Side-chain swaps in a minibinder against the S4 domain of tyrosine-tRNA ligase

The target is the S4 RNA-binding domain of tyrosine-tRNA ligase from Rhodopirellula baltica.

Target sequence: LWIVEALQTAKLCNSGGDARRALSEGGVYVNNTRVEDVQKRLTVDDLDGRSVLVLRRGKRKYALLKI

Starting binder: SESLEEILYRRLRRIFKGFFEEEFFRRVRRMLKSIRKPVEKTFVTKNGKRVSFYLSKHRENGGEEYFTLAFEFEDEDELEKVFEKYLLEEEEQ

Structure prediction before any mutation:
């Protein structure tokens, strides 16, 4: 699952351009780890021992993803 | 073998433990079981704070399904506390 797509489907970003900007600005986190690579694909390895991924955009937007 | 819906529901209960009444959790569980289209709803916590939820089910090209449960609190401090607590609890097992 491509990070730019995940951000849009979770309504954390409203377009591909918005997602790419959010990533480059350092406003995106996956399980509390900052992600800046616009090419990142989310995998089970990103779960890091947890049951779900927690995506964060900024201070007020969060999403749970189960993959 | 627990379904994606059940896993997400259990996580939701852990994250929002103490924030909502059982009626909220029953409604969300029903929405997860029957979701066909994106659902967007606003709920109010026990403390009177609004929380916007967005729930959708997606199929990645290649066949795997995933759910997104997005939310935005009226107060960002409460949201940060909720997720900090959740991530710490899972990490500490």
């Amino acid at each position: 699952l491509w990070i730019v797509e995940a951000l849009q489907t979770a309504k954390l970003c409203n377009s591909g351009g918005d997602a790419r900007r959010a990533l480059s600005e350092g406003g995106v986190y996956v399980n509390n780890t900052r992600v800046e690579d616009v090419q990142k694909r989310l995998t089970v390895d990103d779960l890091d021992g947890r049951s779900v991924l927690v995506l964060r955009r900024g201070k007020r937007k969060y999403a749970l993803l189960k993959i | 073998s627990e379904s994606l819906e059940e896993i997400l529901y259990r996580r939701l209960r852990r994250i929002f433990k103490g924030f909502f009444e059982e009626e909220f959790f029953r409604r969300v569980r029903r929405m997860l079981k029957s979701i066909r289209k994106p659902v967007e709803k606003t709920f109010v916590t026990k403390n009177g704070k609004r929380v916007s939820f967005y729930l959708s089910k997606h199929r990645e090209n290649g066949g795997e399904e995933y759910f997104t449960l997005a939310f935005e609190f009226e107060d960002e401090d409460e949201l940060e506390k909720v997720f900090e607590k959740y991530l710490l609890e899972e990490e500490e097992q």

However plausible they look, all structures and binding effects here are computed predictions, not measurements.

1. If Tyr86Leu is made in the binder's third helix, binding is predicted to be poorer. The tyrosine rests against target Val52 and Val54, and with leucine the complex cannot be placed reliably, so there are no new contacts to compare. The large ring may help seat this helix. The starting sequence remains the working design.

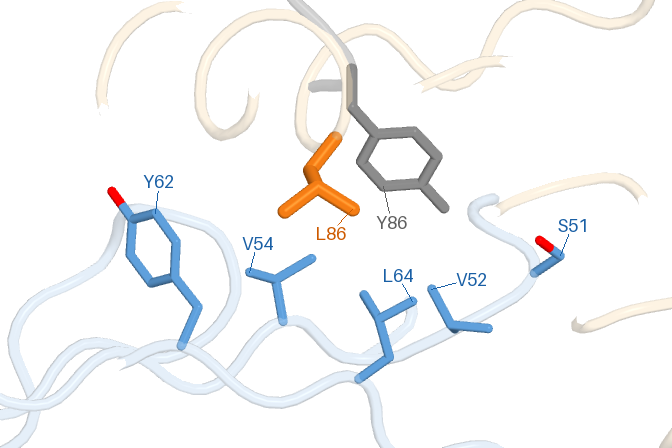
Tyr86Leu near target Ser51, Val52, Val54, Tyr62 and Leu64, with the old side chain gray, the new one orange and target residues blue. Dashes in these pictures mark polar contacts in a single prediction; the text goes by what most predictions agree on, which may be fewer bonds.

2. The Glu76Met variant's predicted binding parallels that of the working design. In helix 3, the glutamate lies against target Lys59 and Arg60, while methionine keeps only Arg60. A negative charge seems dispensable here despite the basic loop next door, but the swap is not kept.

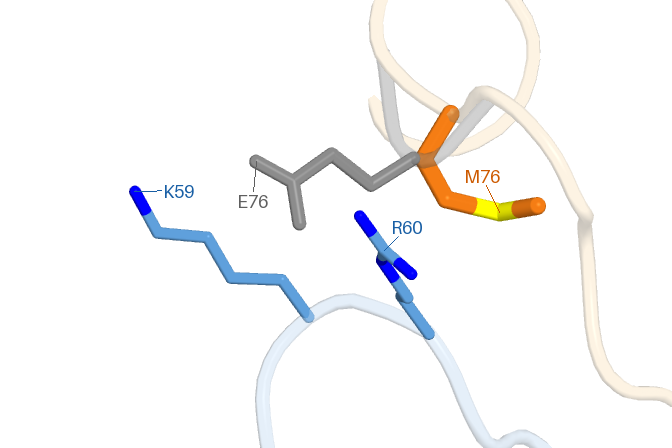
Glu76Met beside target Lys59 and Arg60.

3. One would expect the variant with Arg11Met and Leu79Ala to bind more tightly than the working design. In helix 1, methionine keeps arginine's contact with target Val52 and adds Ser51. In helix 3, alanine keeps target Tyr62 but gives up Arg60, while binder Tyr86 and Leu87 gain contacts with target Arg50. Methionine may suit the valine better, or alanine may let its helix settle differently, but neither is tested alone. Both are carried forward.

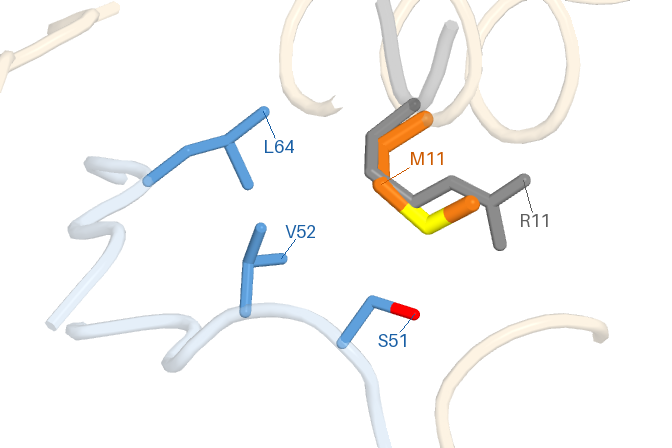
Arg11Met with target Ser51, Val52 and Leu64.

4. The Glu91Asn variant is modelled to engage the target about as strongly as the working design does. The glutamate, in the binder's tail, has no consistent partner at this stage, whereas asparagine reaches target Arg50. That contact apparently adds little, and Glu91 stays.

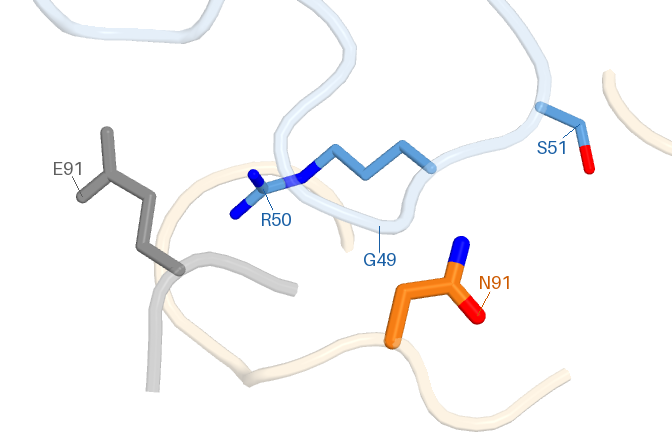
Glu91Asn near target Gly49, Arg50 and Ser51, with the old binder laid onto the new pose.

5. With Phe67Tyr, predicted engagement remains steady. Either ring on the binder's third strand only grazes target Leu64, Leu65 and Lys66, so the added hydroxyl presumably has little to work with. Binder Tyr66 gains a hydrogen bond to target Thr9, without evident benefit. The working design is unchanged.

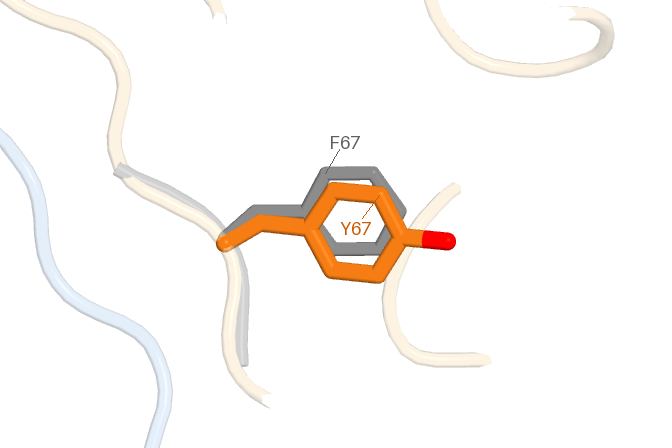
Phe67Tyr, with no target residue close enough to draw.

6. Engineered into the working design, Ala79Phe and Leu88Thr loosen predicted binding. Alanine sits against target Tyr62, which the much larger phenylalanine hardly reaches. Farther along helix 3, position 88 trades a glancing contact with target Asn32 for one with Arg50. The ring may not fit where the methyl does, though threonine could share the blame. Both are dropped.

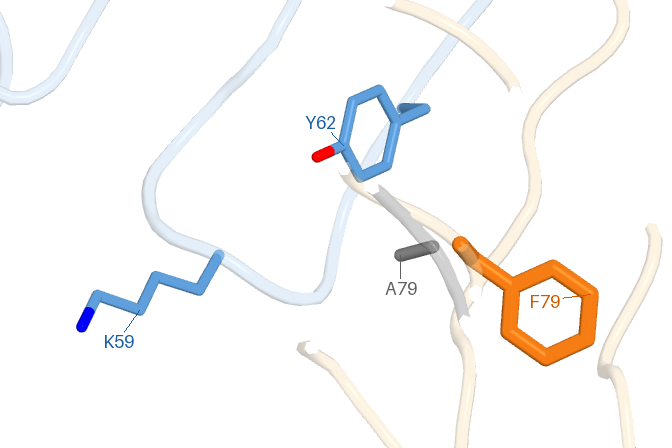
Ala79Phe with target Lys59 and Tyr62.

7. If Phe73Gln is made in strand 3, binding is expected to be poorer. The backbone hydrogen bond to target Arg60 survives, but the ring's packing against Arg60 and Tyr62 goes, and contacts along binder helix 1 shift. This suggests that strand pairing needs support from a nonpolar side chain here. Phe73 stays.

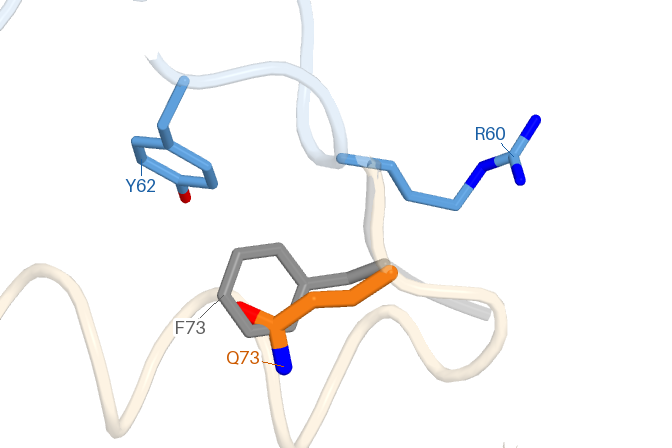
Phe73Gln beside target Arg60 and Tyr62.

8. The Phe73His variant underperforms the working design in predicted binding. Histidine also keeps the backbone bond to target Arg60 while losing the packing against Arg60 and Tyr62. A smaller, more polar ring is apparently no substitute for phenylalanine, and the swap is discarded.

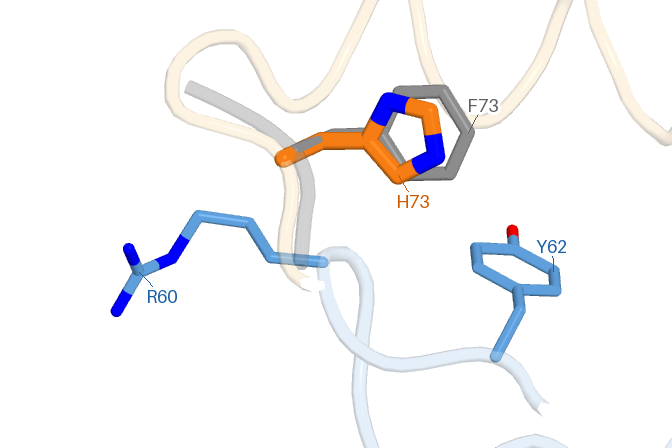
Phe73His beside target Arg60 and Tyr62.

9. One would expect the variant with Phe67Tyr and Glu91Gln to bind about as tightly as the working design. Position 67 goes from marginal contact to a backbone hydrogen bond with target Lys66, and the previously unengaged position 91 skims target Asp48, Gly49 and Arg50. Neither new side chain finds a firm hold, which may explain the tie. Neither is kept.

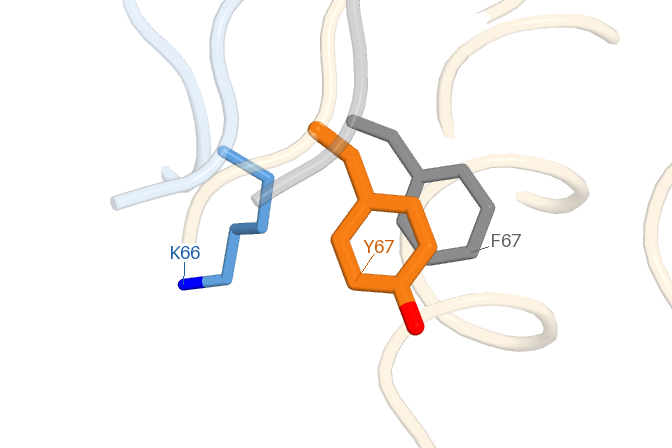
Phe67Tyr near target Lys66.

10. The variant with Leu69Ile and Ala79Leu is computed to engage the target less strongly than the working design. Isoleucine keeps strand 3's backbone bond to target Leu64 but loses leucine's packing against it. Leu79 regains target Arg60 alongside Tyr62, while binder Phe73 loses Tyr62. Either branching near the backbone at 69 or crowding at 79 could be responsible, and both swaps are dropped.

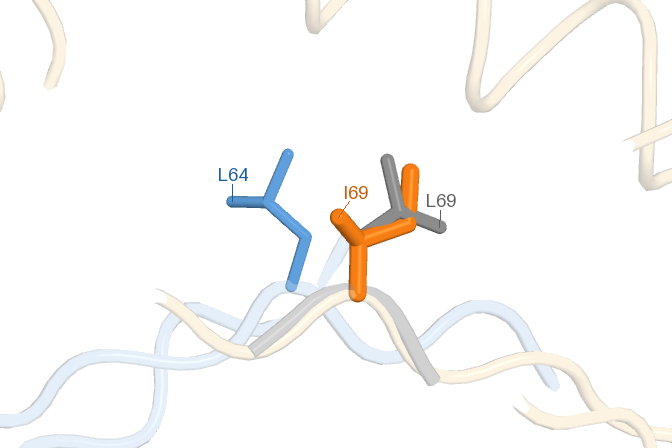
Leu69Ile next to target Leu64.

11. With Tyr66Ala, predicted engagement intensifies. The tyrosine on strand 3 lies against target Leu1, whereas alanine has no lasting contact, and binder His58 also leaves target Thr9. These lost contacts do not explain the gain. Ala66 joins the working design.

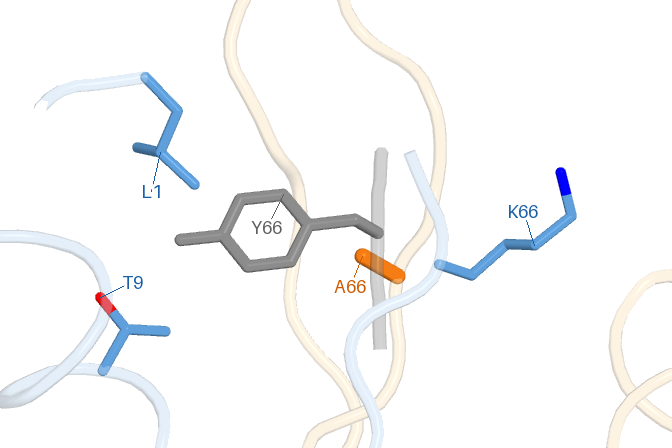
Tyr66Ala with target Leu1, Thr9 and Lys66.

12. Built into the working design, Phe71Gln and Tyr86Met greatly loosen predicted binding. Phe71 pairs its backbone with target Tyr62 and covers both Tyr62 and Leu64. Tyr86 touches target Arg50, Val52 and Val54 and hydrogen-bonds to the first two. The variant has no trustworthy bound arrangement, plausibly because two aromatic anchors go at once, though their shares cannot be separated. Both rings stay.

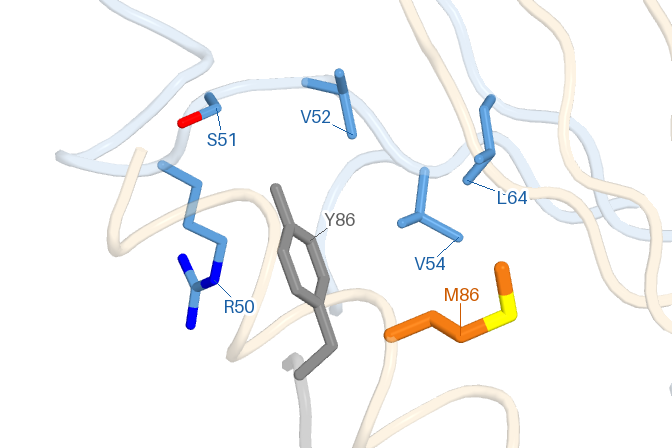
Tyr86Met near target Arg50, Val52 and Val54, with the variant laid onto the earlier design's pose.

13. If Phe83Leu is made in helix 3, the prediction is poorer binding. Phenylalanine spans target Val54 and Tyr62, while leucine reaches only Tyr62, and binder Ile7 and Ile15 lose contacts too. Hydrophobicity alone seems insufficient without the ring's reach, so Phe83 is retained.

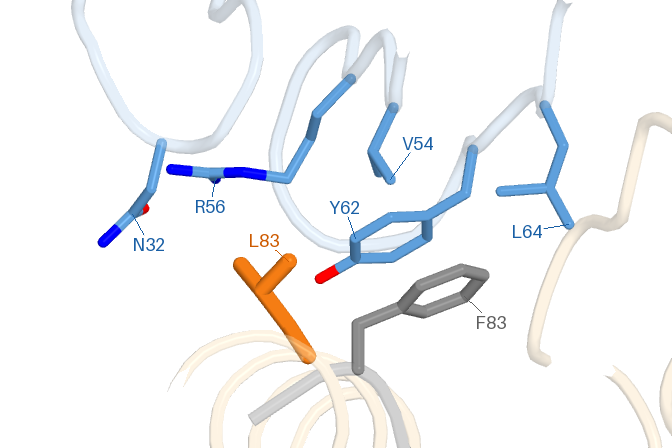
Phe83Leu among target Asn32, Val54, Arg56, Tyr62 and Leu64.

14. The Leu87Phe variant outperforms the working design in predicted binding. Near the end of helix 3, the ring keeps leucine's contacts with target Asn31, Asn32 and Val54 and its backbone hydrogen bond to Arg50, and now lies against Arg50 as well. An aromatic face suits arginine's flat, charged group, which may outweigh binder Tyr86 losing target Val52 and Val54. Phe87 is carried forward.

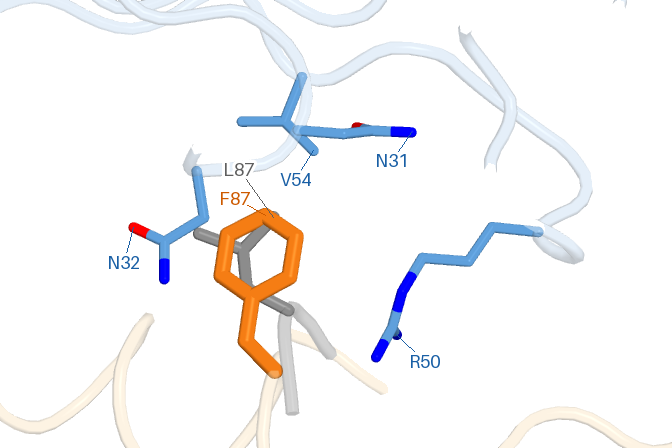
Leu87Phe among target Asn31, Asn32, Arg50 and Val54.

15. One would expect the Ile7Glu variant to bind more weakly than the working design. Glutamate keeps isoleucine's contact with target Lys66 and adds a salt bridge, but its helix 1 neighbours Leu8 and Met11 lose target Leu64 and Ser51, respectively. The ion pair may not repay the cost of stripping water from the charges and disturbing the helix. Ile7 stays.

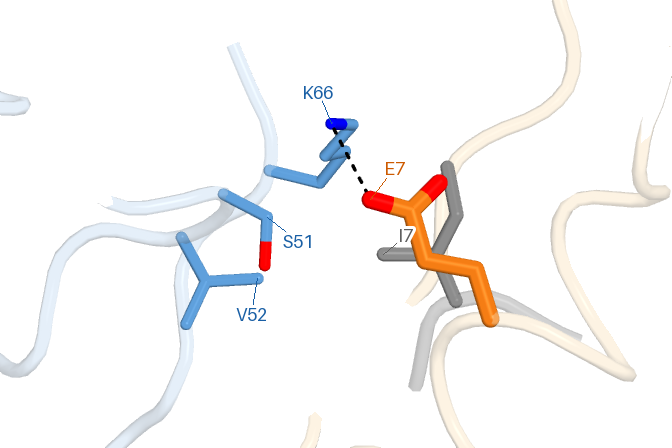
Ile7Glu with target Ser51, Val52 and Lys66.

16. The binder's Leu12Thr variant is predicted to engage the target about as strongly as the working design. Both side chains merely brush target Leu64 from helix 1, so there is probably little at stake. The swap is not adopted.

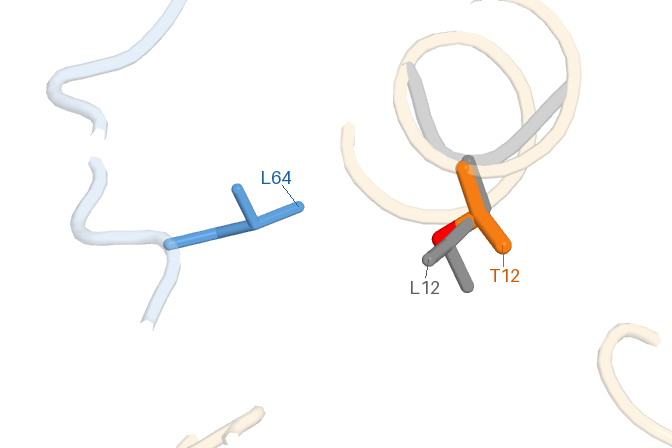
Binder Leu12Thr near target Leu64.

17. With Ile7Glu and Ala70Met together, predicted engagement fades. Glu7 again forms a salt bridge with target Lys66, and methionine on strand 3 adds target Leu12 to alanine's contact with Ala63. The same helix 1 contacts disappear, as does binder Glu72's packing against target Arg60. Since Ile7Glu is unfavorable alone, methionine need not be at fault, but it offers no rescue. Neither is kept.

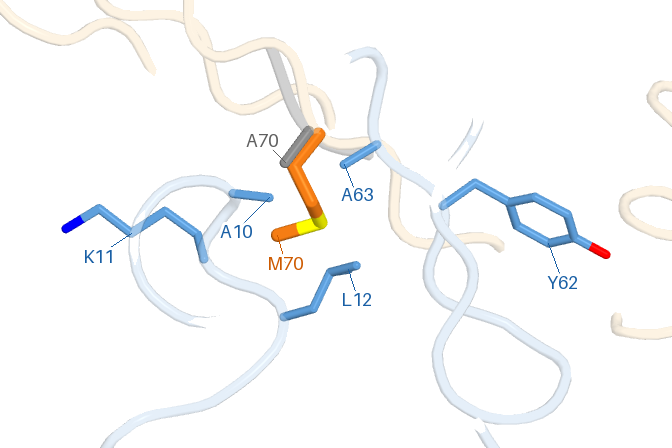
Ala70Met among target Ala10, Lys11, Leu12, Tyr62 and Ala63.

18. Introduced into the working design, Leu69Ile and Tyr86Leu sharply loosen predicted binding. Position 69 keeps its backbone bond to target Leu64. Leu86 touches target Val54 and Leu64 but gives up tyrosine's packing and hydrogen bond with Arg50, and binder helix 1 sheds contacts. Tyr86Leu also fares poorly alone in the first variant, making it a likely contributor, though isoleucine may add to the cost. Both are rejected.

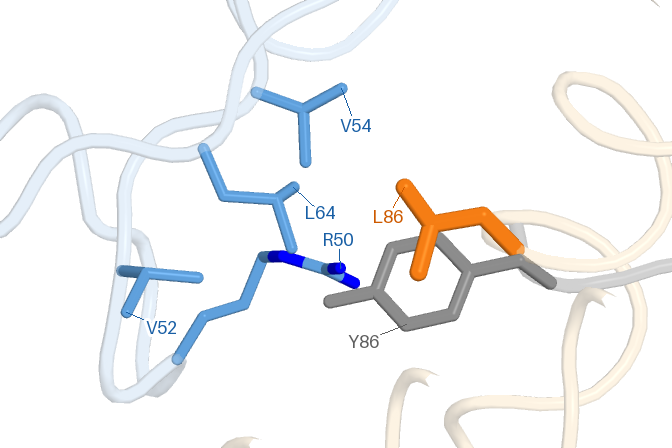
Tyr86Leu with target Arg50, Val52, Val54 and Leu64.

19. If Glu90Leu is made, predicted binding is comparable. Neither residue makes a stable target contact from the binder's tail, which probably explains why exchanging a charge for a hydrocarbon matters so little. Glu90 stays.

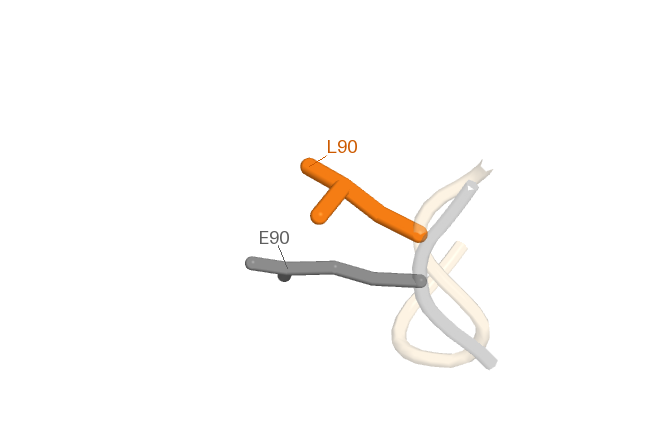
Glu90Leu, with no target residue near enough to show.

The best design overall carries Arg11Met, Tyr66Ala, Leu79Ala and Leu87Phe. It is predicted to bind far better than the starting binder, with a confidently modelled interface.

Final sequence: SESLEEILYRMLRRIFKGFFEEEFFRRVRRMLKSIRKPVEKTFVTKNGKRVSFYLSKHRENGGEEAFTLAFEFEDEDEAEKVFEKYFLEEEEQ

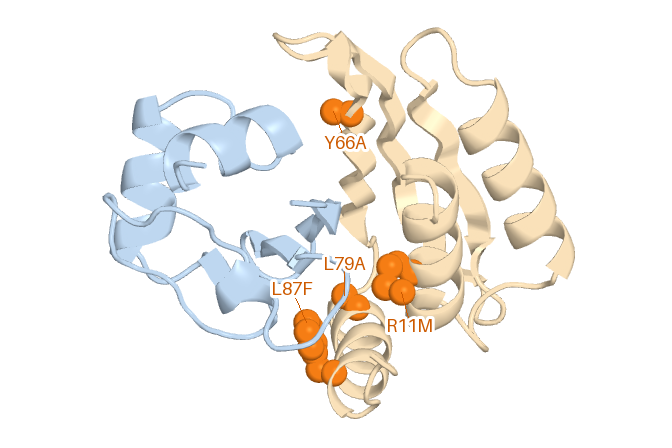
The final complex, with the target pale blue, the binder pale orange and side chains that differ from the start as orange spheres.

For this target, the predictions favor a binder strand whose positions 69, 71 and 73 pair with the backbone of target Leu64, Tyr62 and Arg60, backed by aromatic side chains. Binder Phe71, Phe73 and Phe83 together cover the patch formed by target Val54, Tyr62 and Leu64, while Tyr86 and Phe87 meet the target's Arg50 loop. Single swaps support the rings at 73, 83, 86 and 87, whereas the case for Phe71 rests on its contacts and a double swap.

Around that core, the predictions favor nonpolar Ile7 and Met11 on binder helix 1, leucine at 69, and small residues at 66 and 79, although the preferences at 11, 69 and 79 come only from paired swaps. Binder positions 12, 67, 76, 90 and 91 tolerate the replacements tried. The predictions argue against polar residues at 73, shrinking the rings at 83 or 86 to leucine, and trading Ile7 for glutamate, even though it makes a salt bridge with target Lys66.